Biochemist: A phenylalanine on a target loop, with a helix and strands nearby, marks this site on a GNAT family acetyltransferase from Lactobacillales.

The target is: MREKLKHAYQTERLVLAPVTIDDAPDMFEYASNPENAYYVFETNKTLEDTKDIIQKIFIENGLGKFGIFLNEKLIGTIYFLNLDDRNKSAELSYVLNKKFEGHGYATEAAIKLRDIFFTELEGERLYARHTFDNLKSMNLIARIGMKIEGTLRKSYCFHGRQVDLAIWSMTRDDL

The starting minibinder is: MKSKVEEVSEGYNKIIEEFIKQKDYEQAYELAKLRYRYLKKYGKDDGDKGEVKYWKKILKKLKKKIKKSR

Predicted starting complex, target first:
Amino acid sequence: MREKLKHAYQTERLVLAPVTIDDAPDMFEYASNPENAYYVFETNKTLEDTKDIIQKIFIENGLGKFGIFLNEKLIGTIYFLNLDDRNKSAELSYVLNKKFEGHGYATEAAIKLRDIFFTELEGERLYARHTFDNLKSMNLIARIGMKIEGTLRKSYCFHGRQVDLAIWSMTRDDL
Amino acid sequence: MKSKVEEVSEGYNKIIEEFIKQKDYEQAYELAKLRYRYLKKYGKDDGDKGEVKYWKKILKKLKKKIKKSR
């Protein structure tokens, strides 16, 4: 399982591959945009903030975490969280540079990771969570075939408040 | 001019319409119920109350579609 998560993967238009420090300028482009960061992370204020995130999150704890590359430009990230080998489950999460929205790139990347999870990783359950007004995430989650599971009451601290999350999932049988 | 709550509800409706096109009336209903319950729990102003009424009507319509599809 872990060895397969270190590979680069190709889609029709994209390469999904590990992120490196050299990708920091491309990541900073969207990570420094408050509208891009709003649902996902704190806005990065400096390029060094972005390098620190790449080092800590995508290199030191990079298993199952991929850059989304279009023609060698990092346009977002997509990754598995909460990888659970025993229960064969994971959470799918992503962010896409707003300049690259509207072309189906996030969907294309998510479908690839969904398929890898259920085939190559022999996963059983893939899930995703979002705040109730995060329409972009909700649209993608629905589009890749997940089904509503319910509400996680006050499960997330979001911009200083405890909020509910919607949770969706799909299982191997849904394919 | 659309309020924020109306914009979010339109986003939910677009996904519900996709479920309806796929004849997945159960998921359309579950998503509408999720939105209805959220607005009922956290809605505070007159716009939110109007939205609660709207979503209650959507739930009734979808419940009928589920009965017809069985």

How do they meet?

Structural biologist: Every structure and binding change here is a computed prediction, not an observation. The binder's first helix lies against the target's Phe132, Asp133, Leu135 and Met138, and its second runs past Lys147, Ile148, Phe132 and Asp164. Both reach Trp168. Residues we number above 70 are the target's; the rest are the binder's.

Biochemist: Is Y12H+I15L+F19W something I'd regret ordering, binding-wise?

Structural biologist: Probably; predicted binding gets much worse. Tyr12 hydrogen-bonds to the Phe132 backbone and rests against Leu135 and Met138, while the shorter histidine keeps only Met138. Leu15 trades Asn139 for Ala142. Trp19 keeps Trp168 and adds Ile148, but Leu31 loses Trp168. Losing the tyrosine's reach may matter, though no substitution is isolated. The starting design remains the running best.

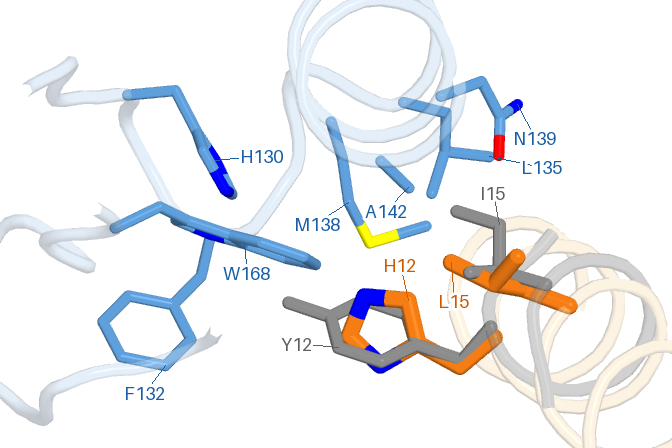
Y12H and I15L near the target's Phe132, Leu135 and Met138, with old side chains gray, new ones orange and target residues blue. Here and below, any dashes link polar atoms that lie close in one sampled model; only those that persist from model to model count as bonds in the text.

Biochemist: How does I15L+R37D+K65L+K68A look for binding?

Structural biologist: Promising: predicted binding improves. Position 15, in helix 1, keeps Met138 and swaps polar Asn139 for Ala142, plausibly a better neighbor for leucine. The other positions make no lasting target contact before or after, but could contribute indirectly. All four substitutions carry forward as the running best.

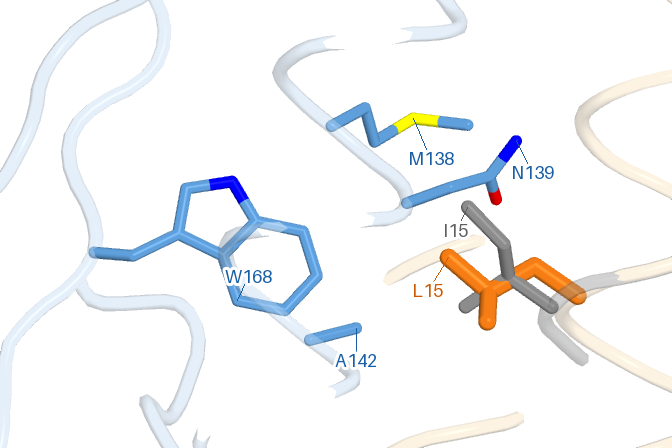
I15L beside the target's Met138, Asn139 and Ala142.

Biochemist: Does the V8G+Y12E+Q27E+Y38T variant outperform the running best at binding?

Structural biologist: No, it is predicted to underperform badly, and cannot be placed reliably on the target. Val8 meets Asp133, Gln27 hydrogen-bonds to the Ile148 backbone, and both tyrosines contact Phe132. Removing both rings and putting a charge beside Leu135 and Met138 probably spoils that nonpolar fit.

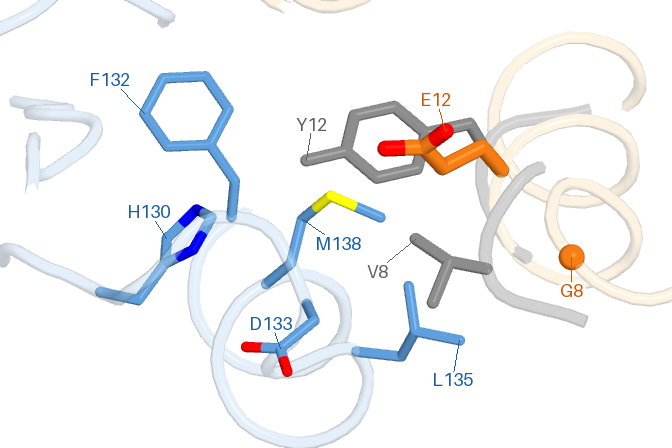
Y12E and V8G, laid onto the earlier pose, near the target's Phe132, Asp133 and Met138.

Biochemist: Would I regret ordering L15A+F19Y+L31A+L34F?

Structural biologist: Probably; predicted binding falls sharply, and the placement is uncertain. Leu15 covers Met138 and Ala142, while Leu31, in helix 2, covers Ile148 and Trp168. Alanines would likely leave gaps there. Tyr19 also adds a hydroxyl near Trp168, and Phe34 adds bulk beside Phe132.

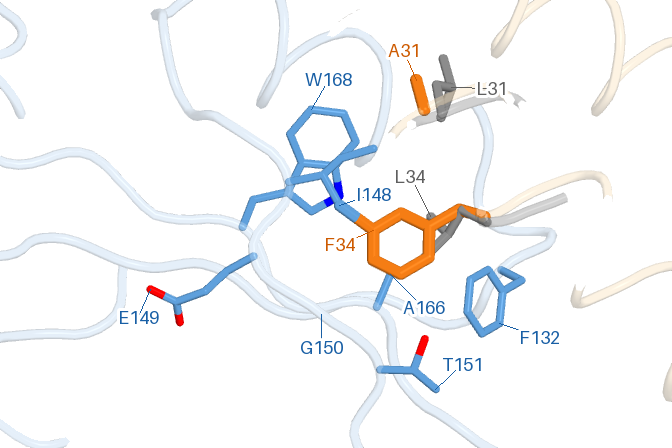
L34F and L31A near the target's Phe132, Ile148 and Trp168.

Biochemist: How does Y12W+Y38L+Y42H look?

Structural biologist: Poor; modelled binding deteriorates greatly, with no trustworthy arrangement. Tryptophan lacks Tyr12's hydroxyl, leucine removes Tyr38's ring from Phe132, and histidine may be too short to repeat Tyr42's hydrogen bond to Asp164. Any of these could be responsible.

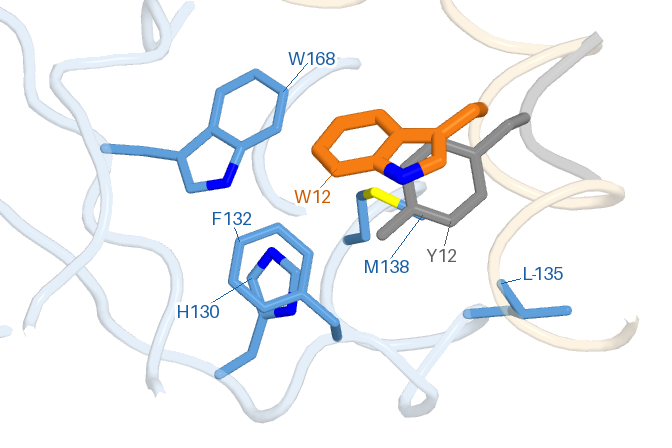
Y12W near the target's Phe132, Leu135 and Met138.

Biochemist: Does Y12N+L31H+L34W+K41E outperform the running best?

Structural biologist: No, it falls far short in the prediction, and its position is unresolved. Lys41 forms a salt bridge with Asp164, which glutamate should repel. Asn12 and His31 bring polar groups to nonpolar contacts, and Trp34 may crowd Phe132.

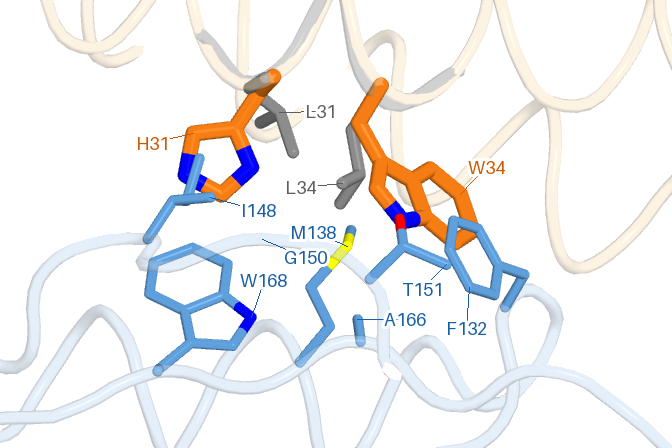
L34W and L31H, laid onto the earlier pose, near the target's Phe132, Ile148 and Trp168.

Biochemist: Is Q27Y+L34Y+Y42R an order I'd regret?

Structural biologist: Probably; expected binding is much weaker, with no dependable complex to inspect. Tyrosines replace Gln27's amide at the Ile148 backbone and the compact Leu34 against Phe132, perhaps fitting neither space. Arginine could in principle pair with Asp164, but it does not rescue this combination.

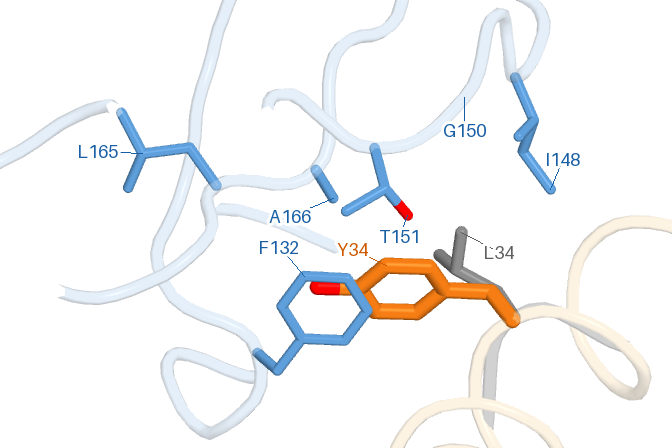
L34Y, laid onto the earlier pose, near the target's Phe132, Ile148 and Gly150.

Biochemist: How does E7V+E30R+L31I+Y42F look for binding?

Structural biologist: Poor; predicted binding drops steeply. Arg30 leaves Glu30's place against Ile148 to hydrogen-bond with Thr151, lean on Arg153 and form a salt bridge with Asp164. However, position 31 moves from Ile148 and Trp168 to Phe132, Phe19 loses Trp168, and Phe42 loses Asp164. Position 7 gives up a faint touch on Leu135. The new polar contacts apparently cannot offset the losses.

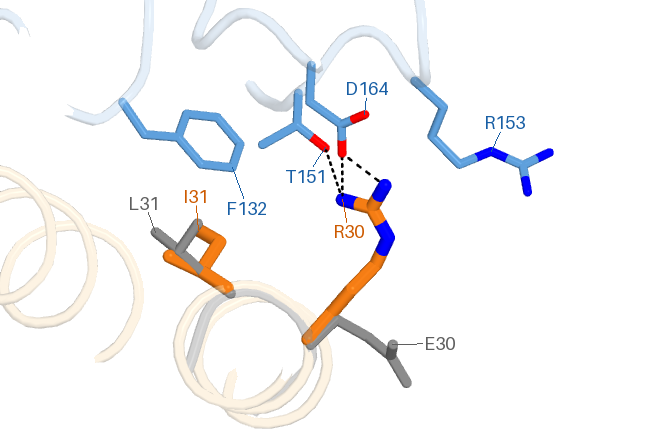
L31I and E30R, with the old binder laid onto the new pose, near the target's Phe132, Thr151, Arg153 and Asp164.

Biochemist: Does L15A+Q27S+E30Y outperform the running best?

Structural biologist: No, it is computed to do far worse. Ala15 only grazes Met138 and Asn139, and Ser27 loses the Ile148 hydrogen bond and scarcely reaches Lys147. Tyr30 keeps Ile148, which Leu34 gains and Leu31 loses. The shortened side chains seem unable to span the gap.

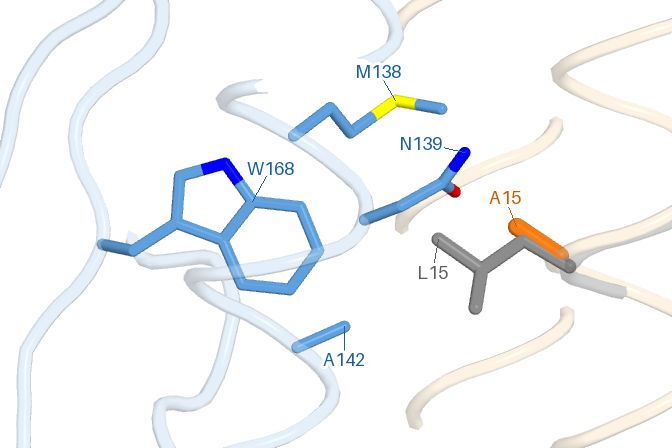
L15A beside the target's Met138, Asn139 and Ala142.

Biochemist: Would I regret ordering V8M+Y12R+Y42D?

Structural biologist: Probably; predicted binding is far poorer, and the binder finds no convincing position. Arg12 puts a charge where the ring meets Leu135 and Met138, and Asp42 replaces a hydrogen bond to Asp164 with likely repulsion. Met8's effect beside Asp133 cannot be separated out.

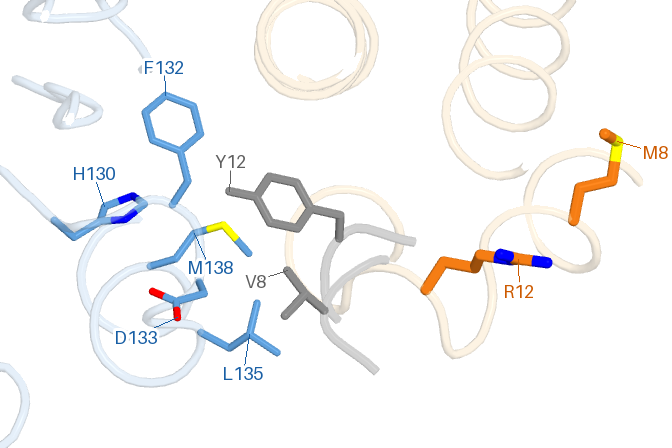
Y12R and V8M, laid onto the earlier pose, near the target's Asp133, Leu135 and Met138.

Biochemist: How does E7L+L31K+Y38V look?

Structural biologist: Poor; modelled binding weakens greatly, and the docking is uncertain. Lysine in Leu31's place against Ile148 and Trp168 would probably bury a charge, and valine offers Phe132 less surface than Tyr38. Glu7 only brushes Leu135, so it has little contact to lose.

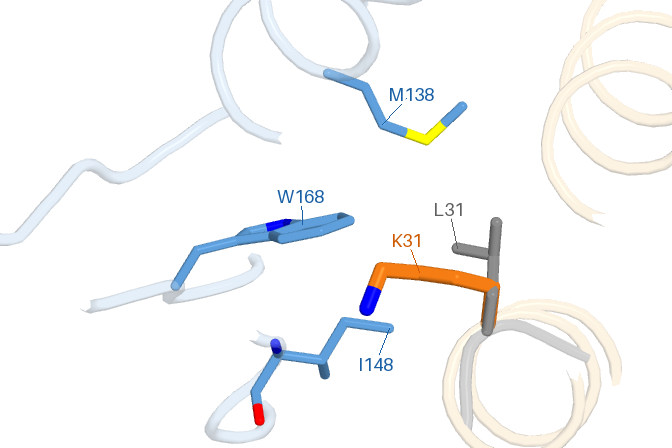
L31K, laid onto the earlier pose, near the target's Ile148 and Trp168.

Biochemist: Does L15F+Q27M+L34W+Y38E outperform the running best?

Structural biologist: No, it trails far behind in the prediction, without a reliable placement. Phe15 and Trp34 may overfill the spaces their leucines occupy against Met138 and Phe132. Methionine cannot supply Gln27's side-chain hydrogen bonding, and Glu38 offers Phe132 a charge instead of a ring.

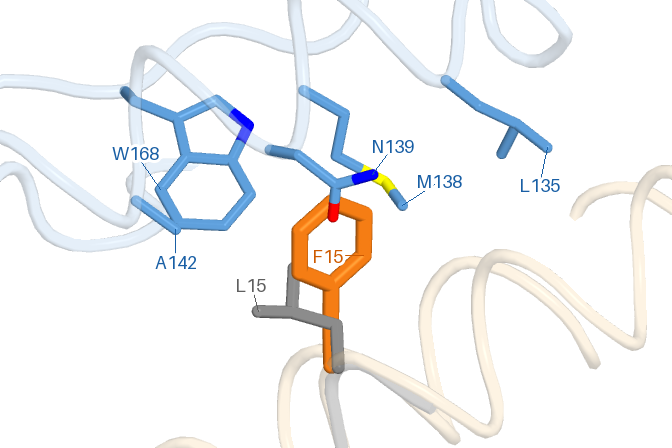
L15F, laid onto the earlier pose, near the target's Met138, Asn139 and Ala142.

Biochemist: Is Y12Q+Q27M+E30D+Y42F something I'd regret ordering?

Structural biologist: Probably; expected binding gets much worse, and the geometry is unsettled. Met27 and Phe42 remove groups suited to hydrogen bonding with the Ile148 backbone and Asp164. Gln12 and Asp30 offer less nonpolar surface to Met138 and Ile148, respectively. The losses may add up.

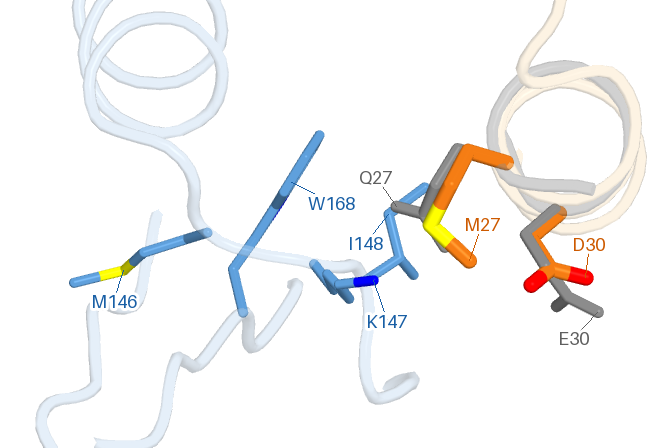
Q27M and E30D, laid onto the earlier pose, near the target's Lys147 and Ile148.

Biochemist: How does L15V+L34Q+K41W+Y42R look for binding?

Structural biologist: Poor; predicted binding deteriorates sharply, and the binder sits differently. Position 15 leaves Met138 and Ala142 for Phe132 and Ile148, while Gln34 loses Phe132 and just skims Asp164. Neither Trp41 nor Arg42 holds on to the target, suggesting that a positive charge at 42 does not guarantee pairing with Asp164.

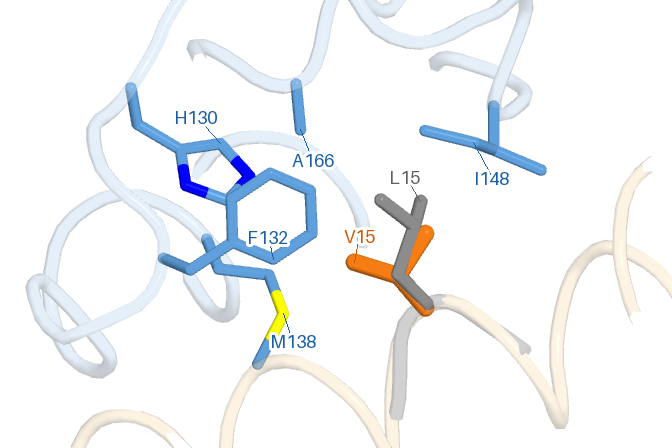
L15V, with the old binder laid onto the new pose, near the target's Phe132, Met138 and Ile148.

Biochemist: Does E7Q+G11A+F19H outperform the running best?

Structural biologist: No, it is predicted to underperform by a wide margin. Gln7 stays marginal at Leu135, while Ala11 makes firmer contact there than glycine. Val8 also gains Leu135, and Leu34 gains Ile148 and Ala166. But the more polar His19 loses Phe19's hold on Trp168, which may outweigh those gains.

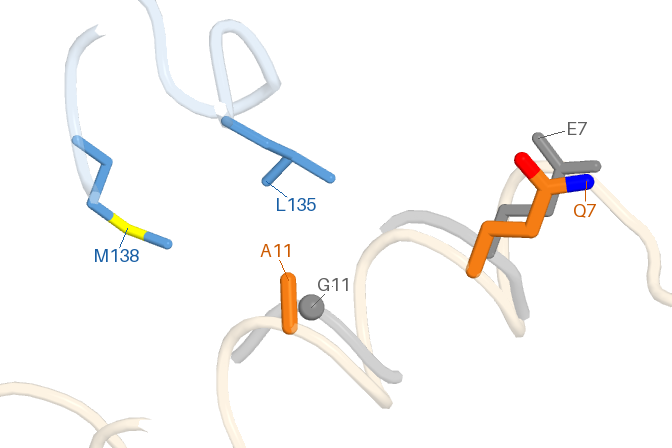
G11A and E7Q beside the target's Leu135 and Met138.

Biochemist: Would I regret ordering Y12F+F19A+K41F?

Structural biologist: Probably; computed binding is far weaker, with no credible placement. Phe12 keeps a ring but lacks a hydroxyl for the Phe132 backbone. Ala19 removes the ring against Trp168, and Phe41 cannot form a salt bridge with Asp164. So this step does not tell us the hydroxyl's worth alone.

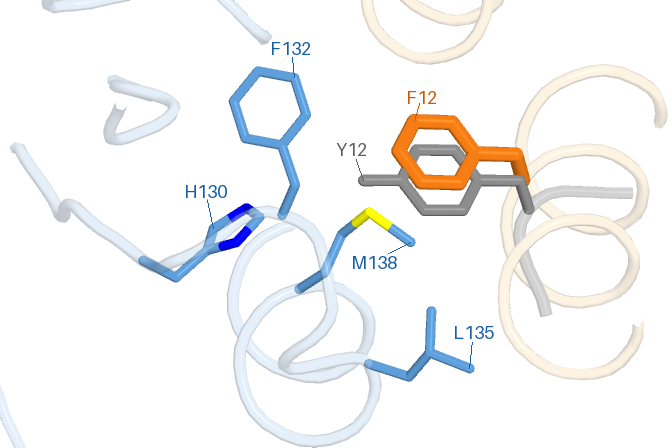
Y12F near the target's Phe132, Leu135 and Met138.

Biochemist: How does V8R+R35Y+D48S look?

Structural biologist: Promising: predicted binding improves. Val8 merely rests against Asp133; arginine keeps that contact and adds a salt bridge. Tyr35 lightly touches Phe132, where Arg35 has no lasting contact, and Leu34 gains Ile148. Position 48, in helix 3, has no persistent target contact either way. Charge pairing is a plausible explanation, though not isolated. All three substitutions join the running best.

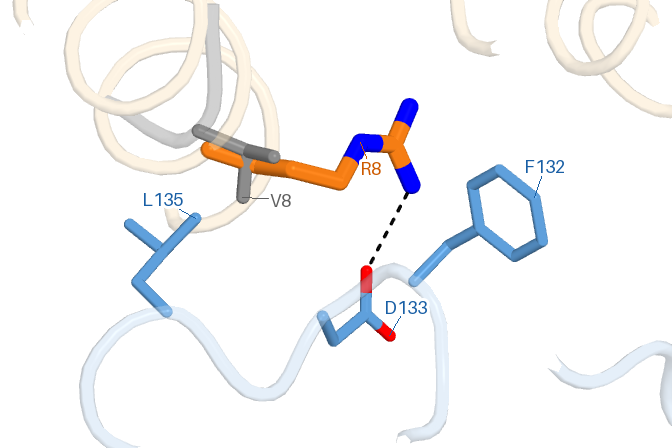
V8R near the target's Phe132, Asp133 and Leu135.

Biochemist: Does E30Q+L34V+Y35R+Y42F outperform the running best?

Structural biologist: No, predicted binding is much worse. Val34 retains Leu34's contacts with Phe132, Ile148 and Gly150, but Gln30 loosens from Ile148, Arg35 loses the light touch on Phe132, and Phe42 loses Asp164. Tyr12 also stops nestling against Phe132. Arg8 gains Leu135 and Asp24 pairs with Lys147, apparently without compensating.

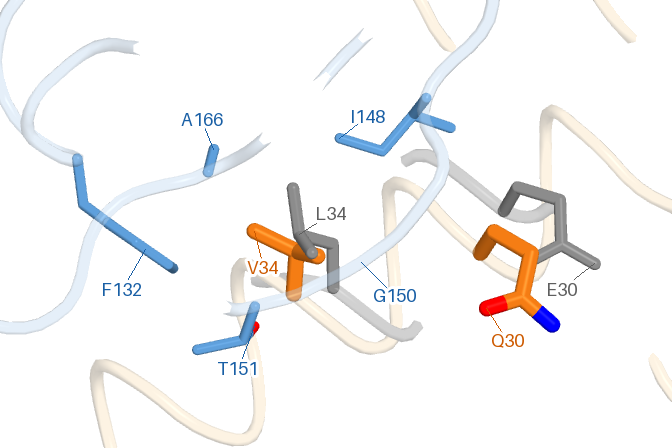
L34V and E30Q near the target's Phe132, Ile148 and Gly150.

Biochemist: Which design comes out best overall?

Structural biologist: The one carrying V8R+I15L+R35Y+R37D+D48S+K65L+K68A. It is predicted to bind far better than the start, with a confidently modelled interface.

Its sequence is: MKSKVEERSEGYNKLIEEFIKQKDYEQAYELAKLYYDYLKKYGKDDGSKGEVKYWKKILKKLKKLIKASR

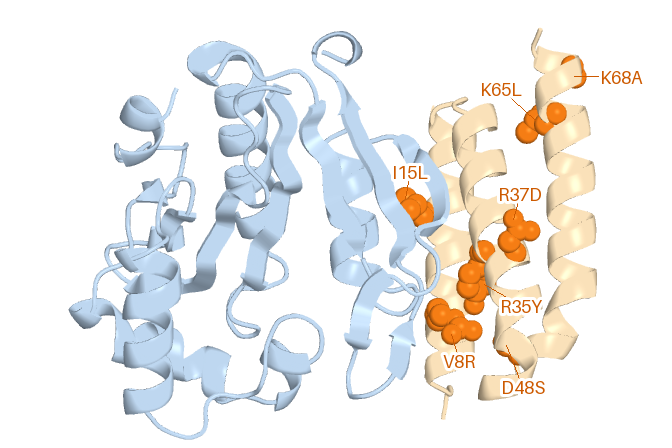
The final complex, with the target pale blue, the binder pale orange and side chains that differ from the start as orange spheres.

Biochemist: What does this target want from a binder?

Structural biologist: The predictions favor a closely fitted nonpolar center with polar contacts around it, though every step combines substitutions, so individual preferences are inferences. In helix 1, they favor tyrosine at 12 for the Phe132 backbone, Leu135 and Met138, leucine at 15 for Met138 and Ala142, and phenylalanine at 19 for Trp168. In helix 2, Leu31 covers Ile148 and Trp168, while Leu34 and Tyr38 meet Phe132.

Around that center, they favor arginine at 8 for Asp133, glutamine at 27 for the Ile148 backbone, glutamate at 30 alongside Ile148, and lysine at 41 with tyrosine at 42 for Asp164. They argue against shrinking the central side chains, enlarging the leucines into aromatics, burying charges, placing acids beside Asp164, and giving up existing hydrogen bonds or contact with Trp168 for new contacts elsewhere.